Researcher: This site on the Peptidase M15A C-terminal domain-containing protein mixes a glycine-rich loop with histidines, acids and aromatic rings. How can a nanobody satisfy the polar groups while covering the greasy ones?

The target is: MPHKISQHFHRIEFACNCGCGFDTVDVDTLAILEAARTHFGRPVVVNSGCRCPEYTAKVGGAPNSQHTLGRAADIRVQGVEPDEVYDWLAANFPATSLGRYQTFTHVDTRTHGPARW

The starting nanobody is: EVQLVESGGGLVQPGGSLRLSCAASGFTISDYIMAWFRQAPGKEREGVSGIRIRSGTTYYADSVKGRFTISSDNAKNTVYLQMNSLRPEDTAVYYCARGHPGADYVLLSDYLDYWGKGTLVTVSS

Computed backbone of the complex, before any changes:
Amino acid sequence: MPHKISQHFHRIEFACNCGCGFDTVDVDTLAILEAARTHFGRPVVVNSGCRCPEYTAKVGGAPNSQHTLGRAADIRVQGVEPDEVYDWLAANFPATSLGRYQTFTHVDTRTHGPARW
Amino acid sequence: EVQLVESGGGLVQPGGSLRLSCAASGFTISDYIMAWFRQAPGKEREGVSGIRIRSGTTYYADSVKGRFTISSDNAKNTVYLQMNSLRPEDTAVYYCARGHPGADYVLLSDYLDYWGKGTLVTVSS
């Protein structure tokens, strides 16, 4: 049953792309996404959230990918450049791990961070 | 300017071999992830193989495991794909791609930032 898990997000938005149903996004990650939504005032699109180990292996995933723990999300903010999203997250959530990409920003709440790329 | 130039494609019979090359310029491959993707007519581009150059960690799609080998020559700033035991279903345009060293998924196209123009491989009897 799809349902809202925070002010702006539904659980289904975080489900593994393979269709297995893994959708258990970490509460700290979700809170960061909500903060971004509030700050930018624009829809936050979750391109990828949770990814099960089988799908991760199939697509060349790193063995320690935080997507397998539900701690990561790859997001874009509609109408906002990915670098701007990255820079804001880095400044406002300095303990959060971030990845810089051309079309989205990776964020995760790994416990041994922060990692930046 | 970042450029990736693929070469080595061609026509080959089933069971044959080809080696593809990807010459990189504008950056040093040892600082990056390098990957091969392919696109058959009417199909979506799919990841074939990738390598995290610095660590030497390699990745392969299930459909090519045991048949294809990715490698690099860092002195020539070039990545290779050795394709053995080729099948008609391997027929595609093969693309070289670069990814950021921190990328989580080397076989998903959204995680790569620069692409070559491709080289055609045709496997036909």

Modeller: It starts out relying mostly on CDR3. Every structure and effect on binding here is a computational judgement of a predicted interface, not a measurement. Numbering runs sequentially along each chain, without an antibody scheme.

Researcher: The first trial puts serine in place of the binder's Tyr111, in CDR3. Is predicted binding stronger or weaker?

Modeller: Much weaker. Tyr111 hydrogen-bonds to target Asp74 and rests against target Tyr101 and Phe104. The variant has no reliable pose, probably because serine is too short to replace those contacts.

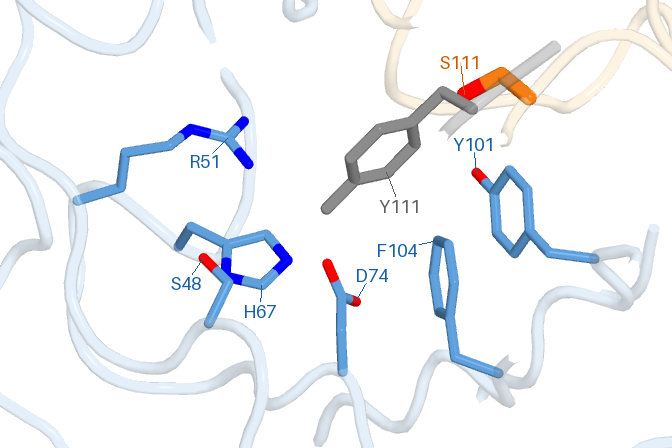
Serine (orange) in place of binder Tyr111 (gray), with target residues including Asp74, Tyr101 and Phe104 in blue. Each close-up shows one of several predicted models, with close polar atoms joined by dashes; the text follows the consensus of the predictions, so the two can differ.

Researcher: In which direction do histidine in place of Gly102 and asparagine in place of Asp110, both in CDR3, push predicted binding?

Modeller: Upward, so both enter the parent sequence. The old residues only graze the target, whereas His102 lies against target Trp117 and Asn110 against target Phe104. Better coverage of these rings may explain the gain, though neither mutation can be credited alone.

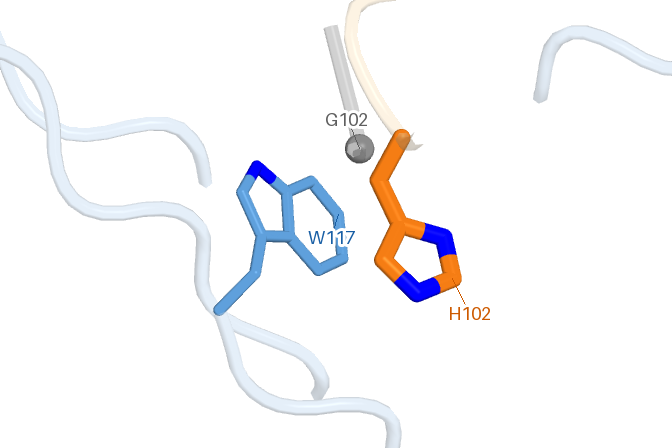
Histidine in place of binder Gly102, with target Trp117.

Researcher: Sort threonine in place of CDR3's Leu107: stronger binder, weaker binder, or no change?

Modeller: A far weaker binder, by prediction. Leu107 covers target Val59 and Gly60 and pairs its backbone with that of Val59. With threonine, the placement becomes uncertain. Its shorter, polar, beta-branched side chain may suit that nonpolar patch poorly.

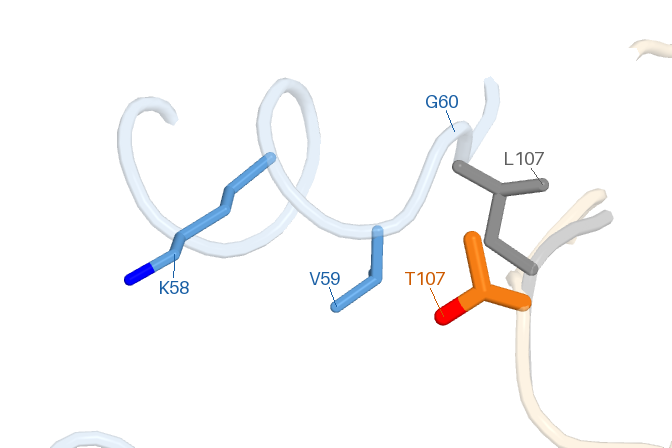
Threonine in place of binder Leu107, with target Lys58, Val59 and Gly60.

Researcher: Take serine in place of Tyr105, threonine in place of Leu107 and tyrosine in place of Leu108, all in CDR3. Does the modelled complex tighten or loosen?

Modeller: It loosens greatly, leaving no dependable pose. In the parent sequence, Tyr105 nestles among target Arg51, Thr56, Val59, Gly61 and His67 and hydrogen-bonds to Ser65, while both leucines touch Val59. Threonine is already damaging alone, so the other mutations' effects remain unknown.

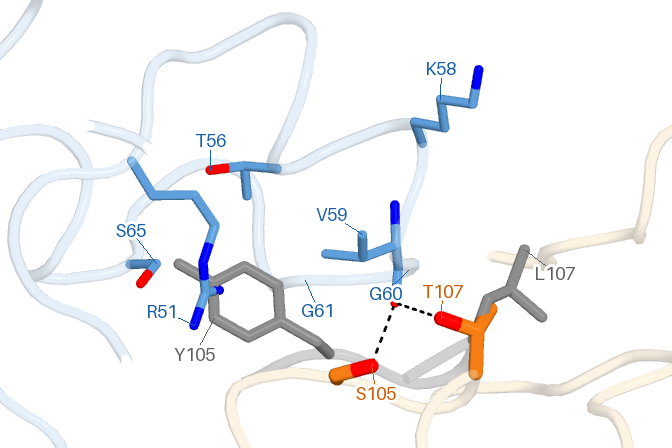
Serine in place of binder Tyr105 and threonine in place of Leu107, with target Arg51, Val59 and Ser65.

Researcher: With just tryptophan in place of the binder's Tyr105, is binding expected to be stronger or weaker?

Modeller: Much weaker. The nanobody cannot be placed with confidence. Tryptophan is still aromatic, but its double ring is plausibly too bulky for the pocket between target Arg51, Val59 and His67.

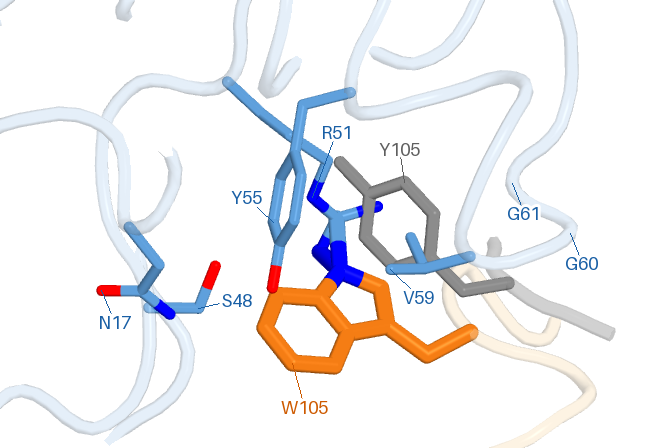
Tryptophan in place of binder Tyr105, with target Arg51, Tyr55 and Val59.

Researcher: Which way does serine in place of CDR3's Val106 move computed binding?

Modeller: Downward. Valine lies against target Gly60 and pairs with its backbone. Serine keeps that pairing and adds hydrogen bonds to the target backbone at Val59 and Gly60, but loses the packing. Nonpolar cover seems worth more here than extra polar bonds.

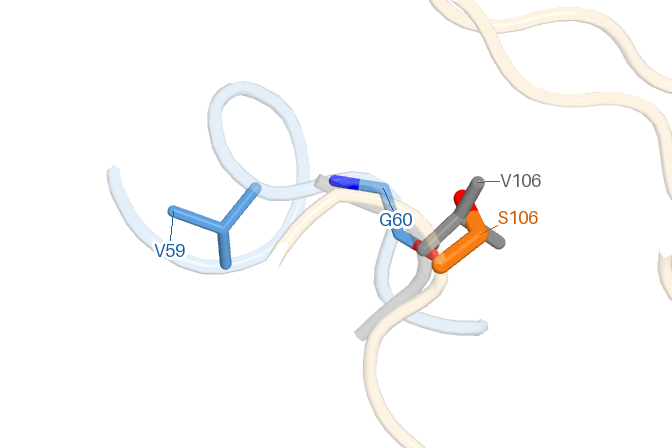
Serine in place of binder Val106, with target Val59 and Gly60.

Researcher: Where does glutamate in place of CDR3's Asp104 belong: stronger, weaker or unchanged?

Modeller: Stronger, as predicted binding goes, and it joins the parent sequence. Aspartate contacts target Ala62, Ser65 and His67. Glutamate instead hydrogen-bonds to target His106 and, through its backbone, Tyr101, and lies against His106 and Trp117. Its extra reach apparently outweighs approaching the like charges of target Asp74 and Asp108.

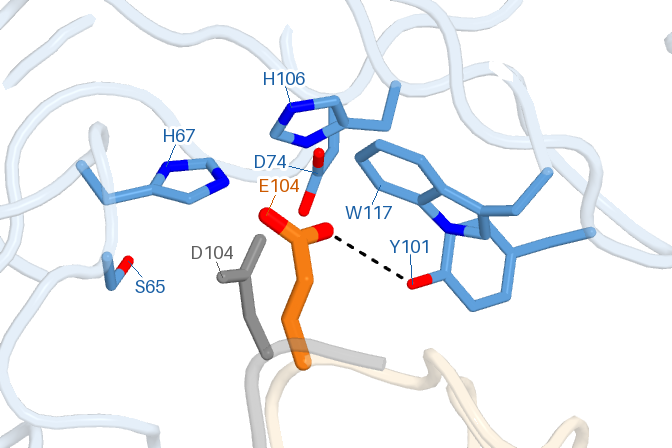
Glutamate in place of binder Asp104, with target Asp74, Tyr101, His106 and Trp117.

Researcher: Do tryptophan in place of the binder's His102 and methionine in place of its Glu104 tighten or loosen the modelled complex?

Modeller: They loosen it severely, and no trustworthy arrangement emerges. Tryptophan might crowd target Trp117, where histidine fits, and methionine cannot reproduce glutamate's hydrogen bond to target His106. Either or both could be responsible.

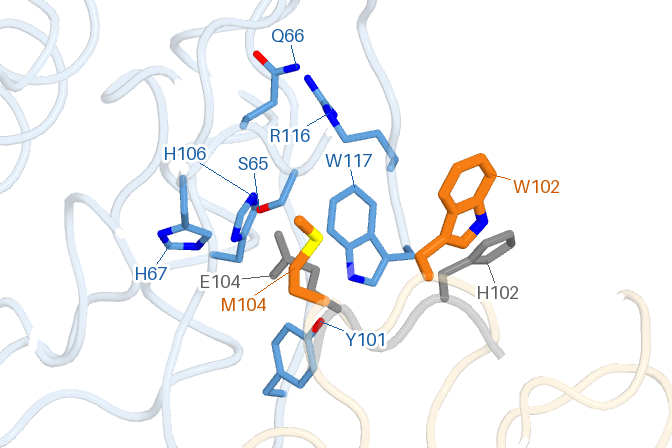
Tryptophan in place of binder His102 and methionine in place of Glu104, with target His67, His106 and Trp117.

Researcher: Consider histidine in place of Pro101, phenylalanine in place of Tyr105 and isoleucine in place of Val106, all in CDR3. Stronger or weaker?

Modeller: Stronger in the prediction, and the parent sequence takes all three. Binder position 101 has no lasting target contact before or after. Phe105 keeps the ring's packing but gives up the bond to target Ser65, which binder Glu104 picks up while losing its own to His106. Ile106 covers target Gly60 and adds backbone pairing with Val59, and binder Arg52 now bonds to Gly60's backbone. This trial alone cannot divide the credit.

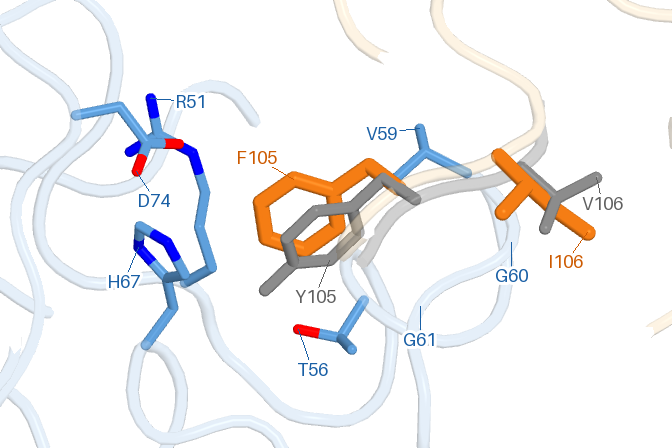
Phenylalanine in place of binder Tyr105 and isoleucine in place of Val106, with target Arg51, Val59, Gly60 and His67.

Researcher: In which direction does restoring tyrosine in place of the binder's Phe105 push predicted binding?

Modeller: Downward. The ring keeps its neighbours and regains the bond to target Ser65, but binder Glu104 loses its packing against target His67, and binder Tyr111 its bond to target Ser48. Phenylalanine itself therefore helps in this setting, perhaps because the hydroxyl disturbs nearby polar contacts.

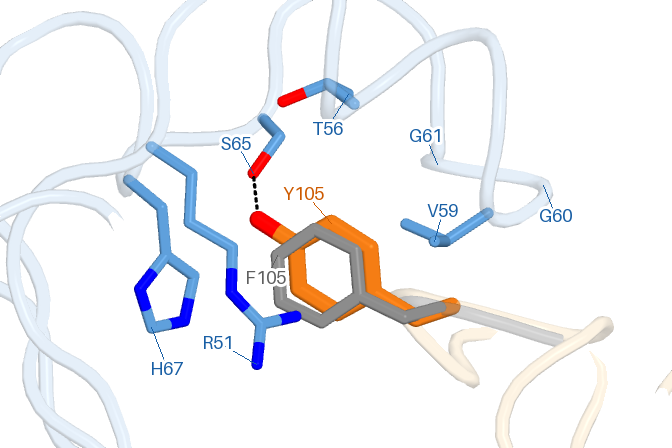
Tyrosine in place of binder Phe105, with target Arg51, Ser65 and His67.

Researcher: How would you class isoleucine in place of CDR3's His100: stronger, weaker or unchanged?

Modeller: Weaker, in the model. Both side chains touch target Trp117, while binder Tyr59 loses contact with target Gly61 and binder Glu104 changes partners. A flat ring may suit tryptophan better, but the contacts give no clear cause.

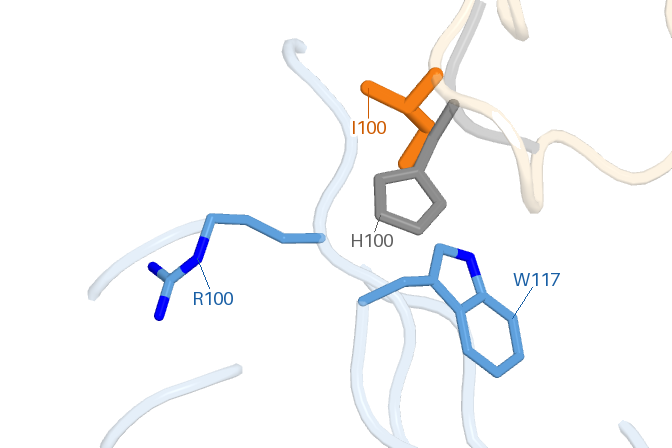
Isoleucine in place of binder His100, with target Arg100 and Trp117.

Researcher: Does aspartate in place of Arg54, in CDR2, tighten or loosen the computed complex?

Modeller: It loosens it sharply. Neither residue consistently touches the target, so direct contacts do not explain this. Binder Arg52 loses its bond to target Gly60, among other shifts, suggesting that the charge reversal may act indirectly.

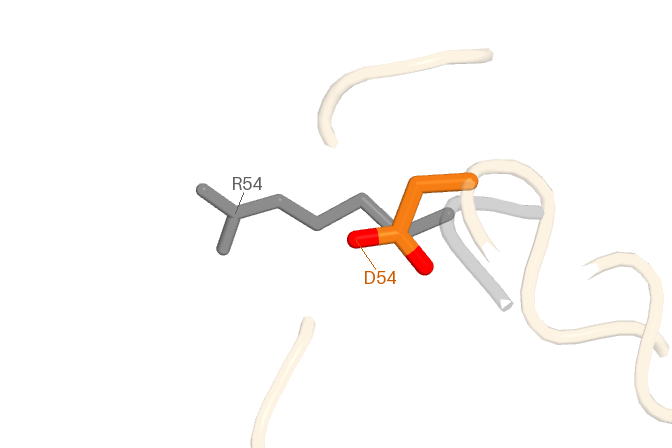
Aspartate in place of binder Arg54, with no target residue near enough to draw.

Researcher: Is predicted binding stronger or weaker with phenylalanine in place of Leu108, arginine in place of Asn110 and phenylalanine in place of Tyr111, all in CDR3?

Modeller: Much weaker, without a convincing pose. In the parent sequence, Leu108 touches target Val59, Asn110 now only brushes target Tyr101 and Phe104, and Tyr111 hydrogen-bonds to target Ser48 and Asp74. Losing that hydroxyl could matter, as could the added bulk or charge.

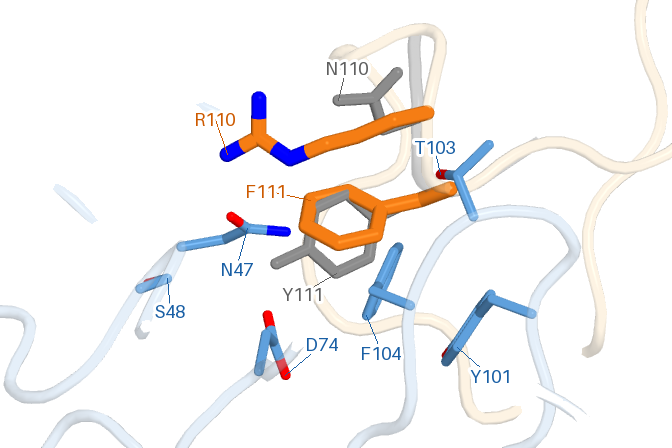
Phenylalanine in place of binder Tyr111 and arginine in place of Asn110, with target Ser48, Asp74 and Phe104.

Researcher: Which way does modelled binding go with tryptophan in place of CDR2's Tyr59, plus phenylalanine in place of Leu107 and histidine in place of Tyr111 in CDR3?

Modeller: Steeply downward, with the docking left unresolved. Larger rings may crowd the target's Val59 to Gly61 stretch, which Tyr59 and Leu107 cover, and histidine may fall short of target Ser48 and Asp74. These effects cannot be separated.

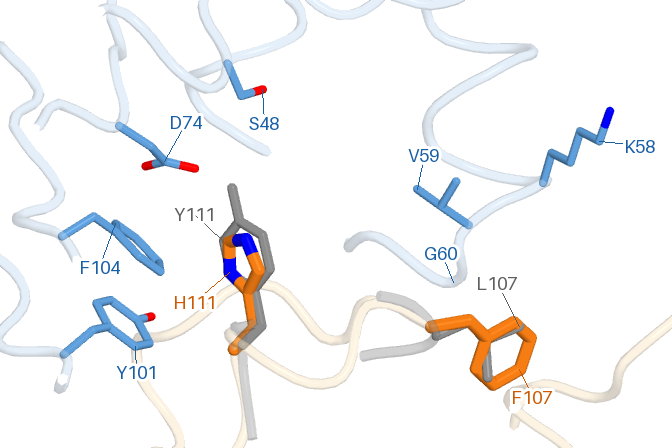
Histidine in place of binder Tyr111 and phenylalanine in place of Leu107, with target Ser48, Val59 and Asp74.

Researcher: Sort alanine in place of Ile33, in CDR1: stronger binder, weaker binder, or no change?

Modeller: Essentially no predicted change, so the parent sequence keeps isoleucine. Neither residue holds a target contact. Elsewhere, binder Asp62 gains a salt bridge to target Lys58 and binder Leu107 slips off target Gly60, with no evident net benefit.

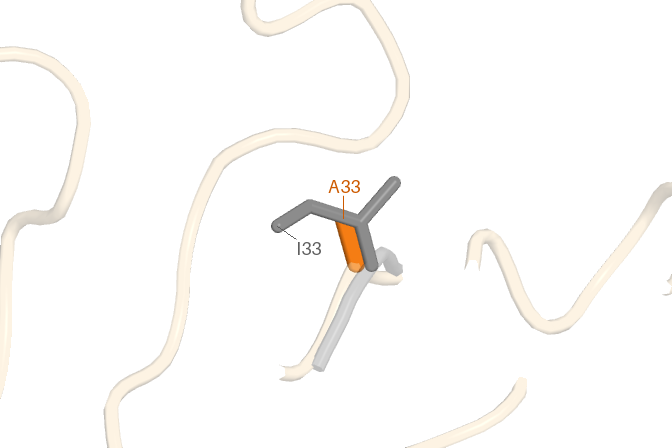
Alanine in place of binder Ile33, with no target residue near enough to draw.

Researcher: Which design comes out best overall?

Modeller: The one carrying His101, His102, Glu104, Phe105, Ile106 and Asn110. Its interface is confidently modelled, and its predicted binding is far better than at the start.

Its sequence is: EVQLVESGGGLVQPGGSLRLSCAASGFTISDYIMAWFRQAPGKEREGVSGIRIRSGTTYYADSVKGRFTISSDNAKNTVYLQMNSLRPEDTAVYYCARGHHHAEFILLSNYLDYWGKGTLVTVSS

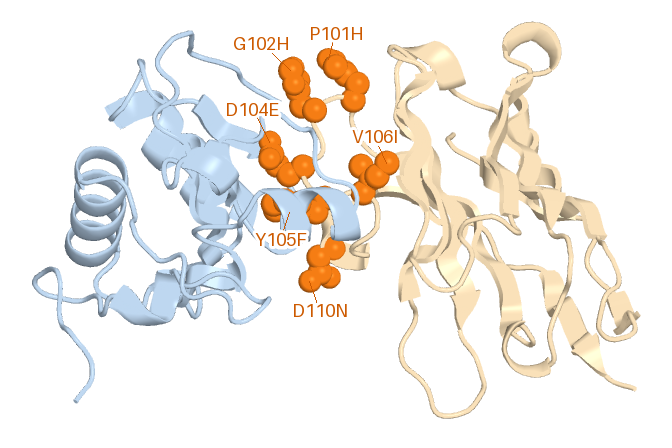
The final complex, with the target pale blue, the binder pale orange and side chains that differ from the start as orange spheres.

Researcher: What does this target want from a binder?

Modeller: The predictions favor a CDR3 that pairs its backbone with target Val59 and Gly60 and covers them with aliphatic side chains at 106 to 108, supported by CDR2's Arg52 and Tyr59. At binder position 105 they prefer phenylalanine to tyrosine, and at 104 glutamate's reach to aspartate's. They also favor histidines at 100 and 102 against target Trp117, though the latter is never tested alone, and Tyr111, whose ring meets the target's aromatics while its hydroxyl reaches Ser48 and Asp74.

On the binder, they argue against small polar residues at 106, 107 or 111, tryptophan at 105, isoleucine at 100 and aspartate at 54. An added hydrogen bond is no assurance of better predicted binding when it comes at the cost of packing.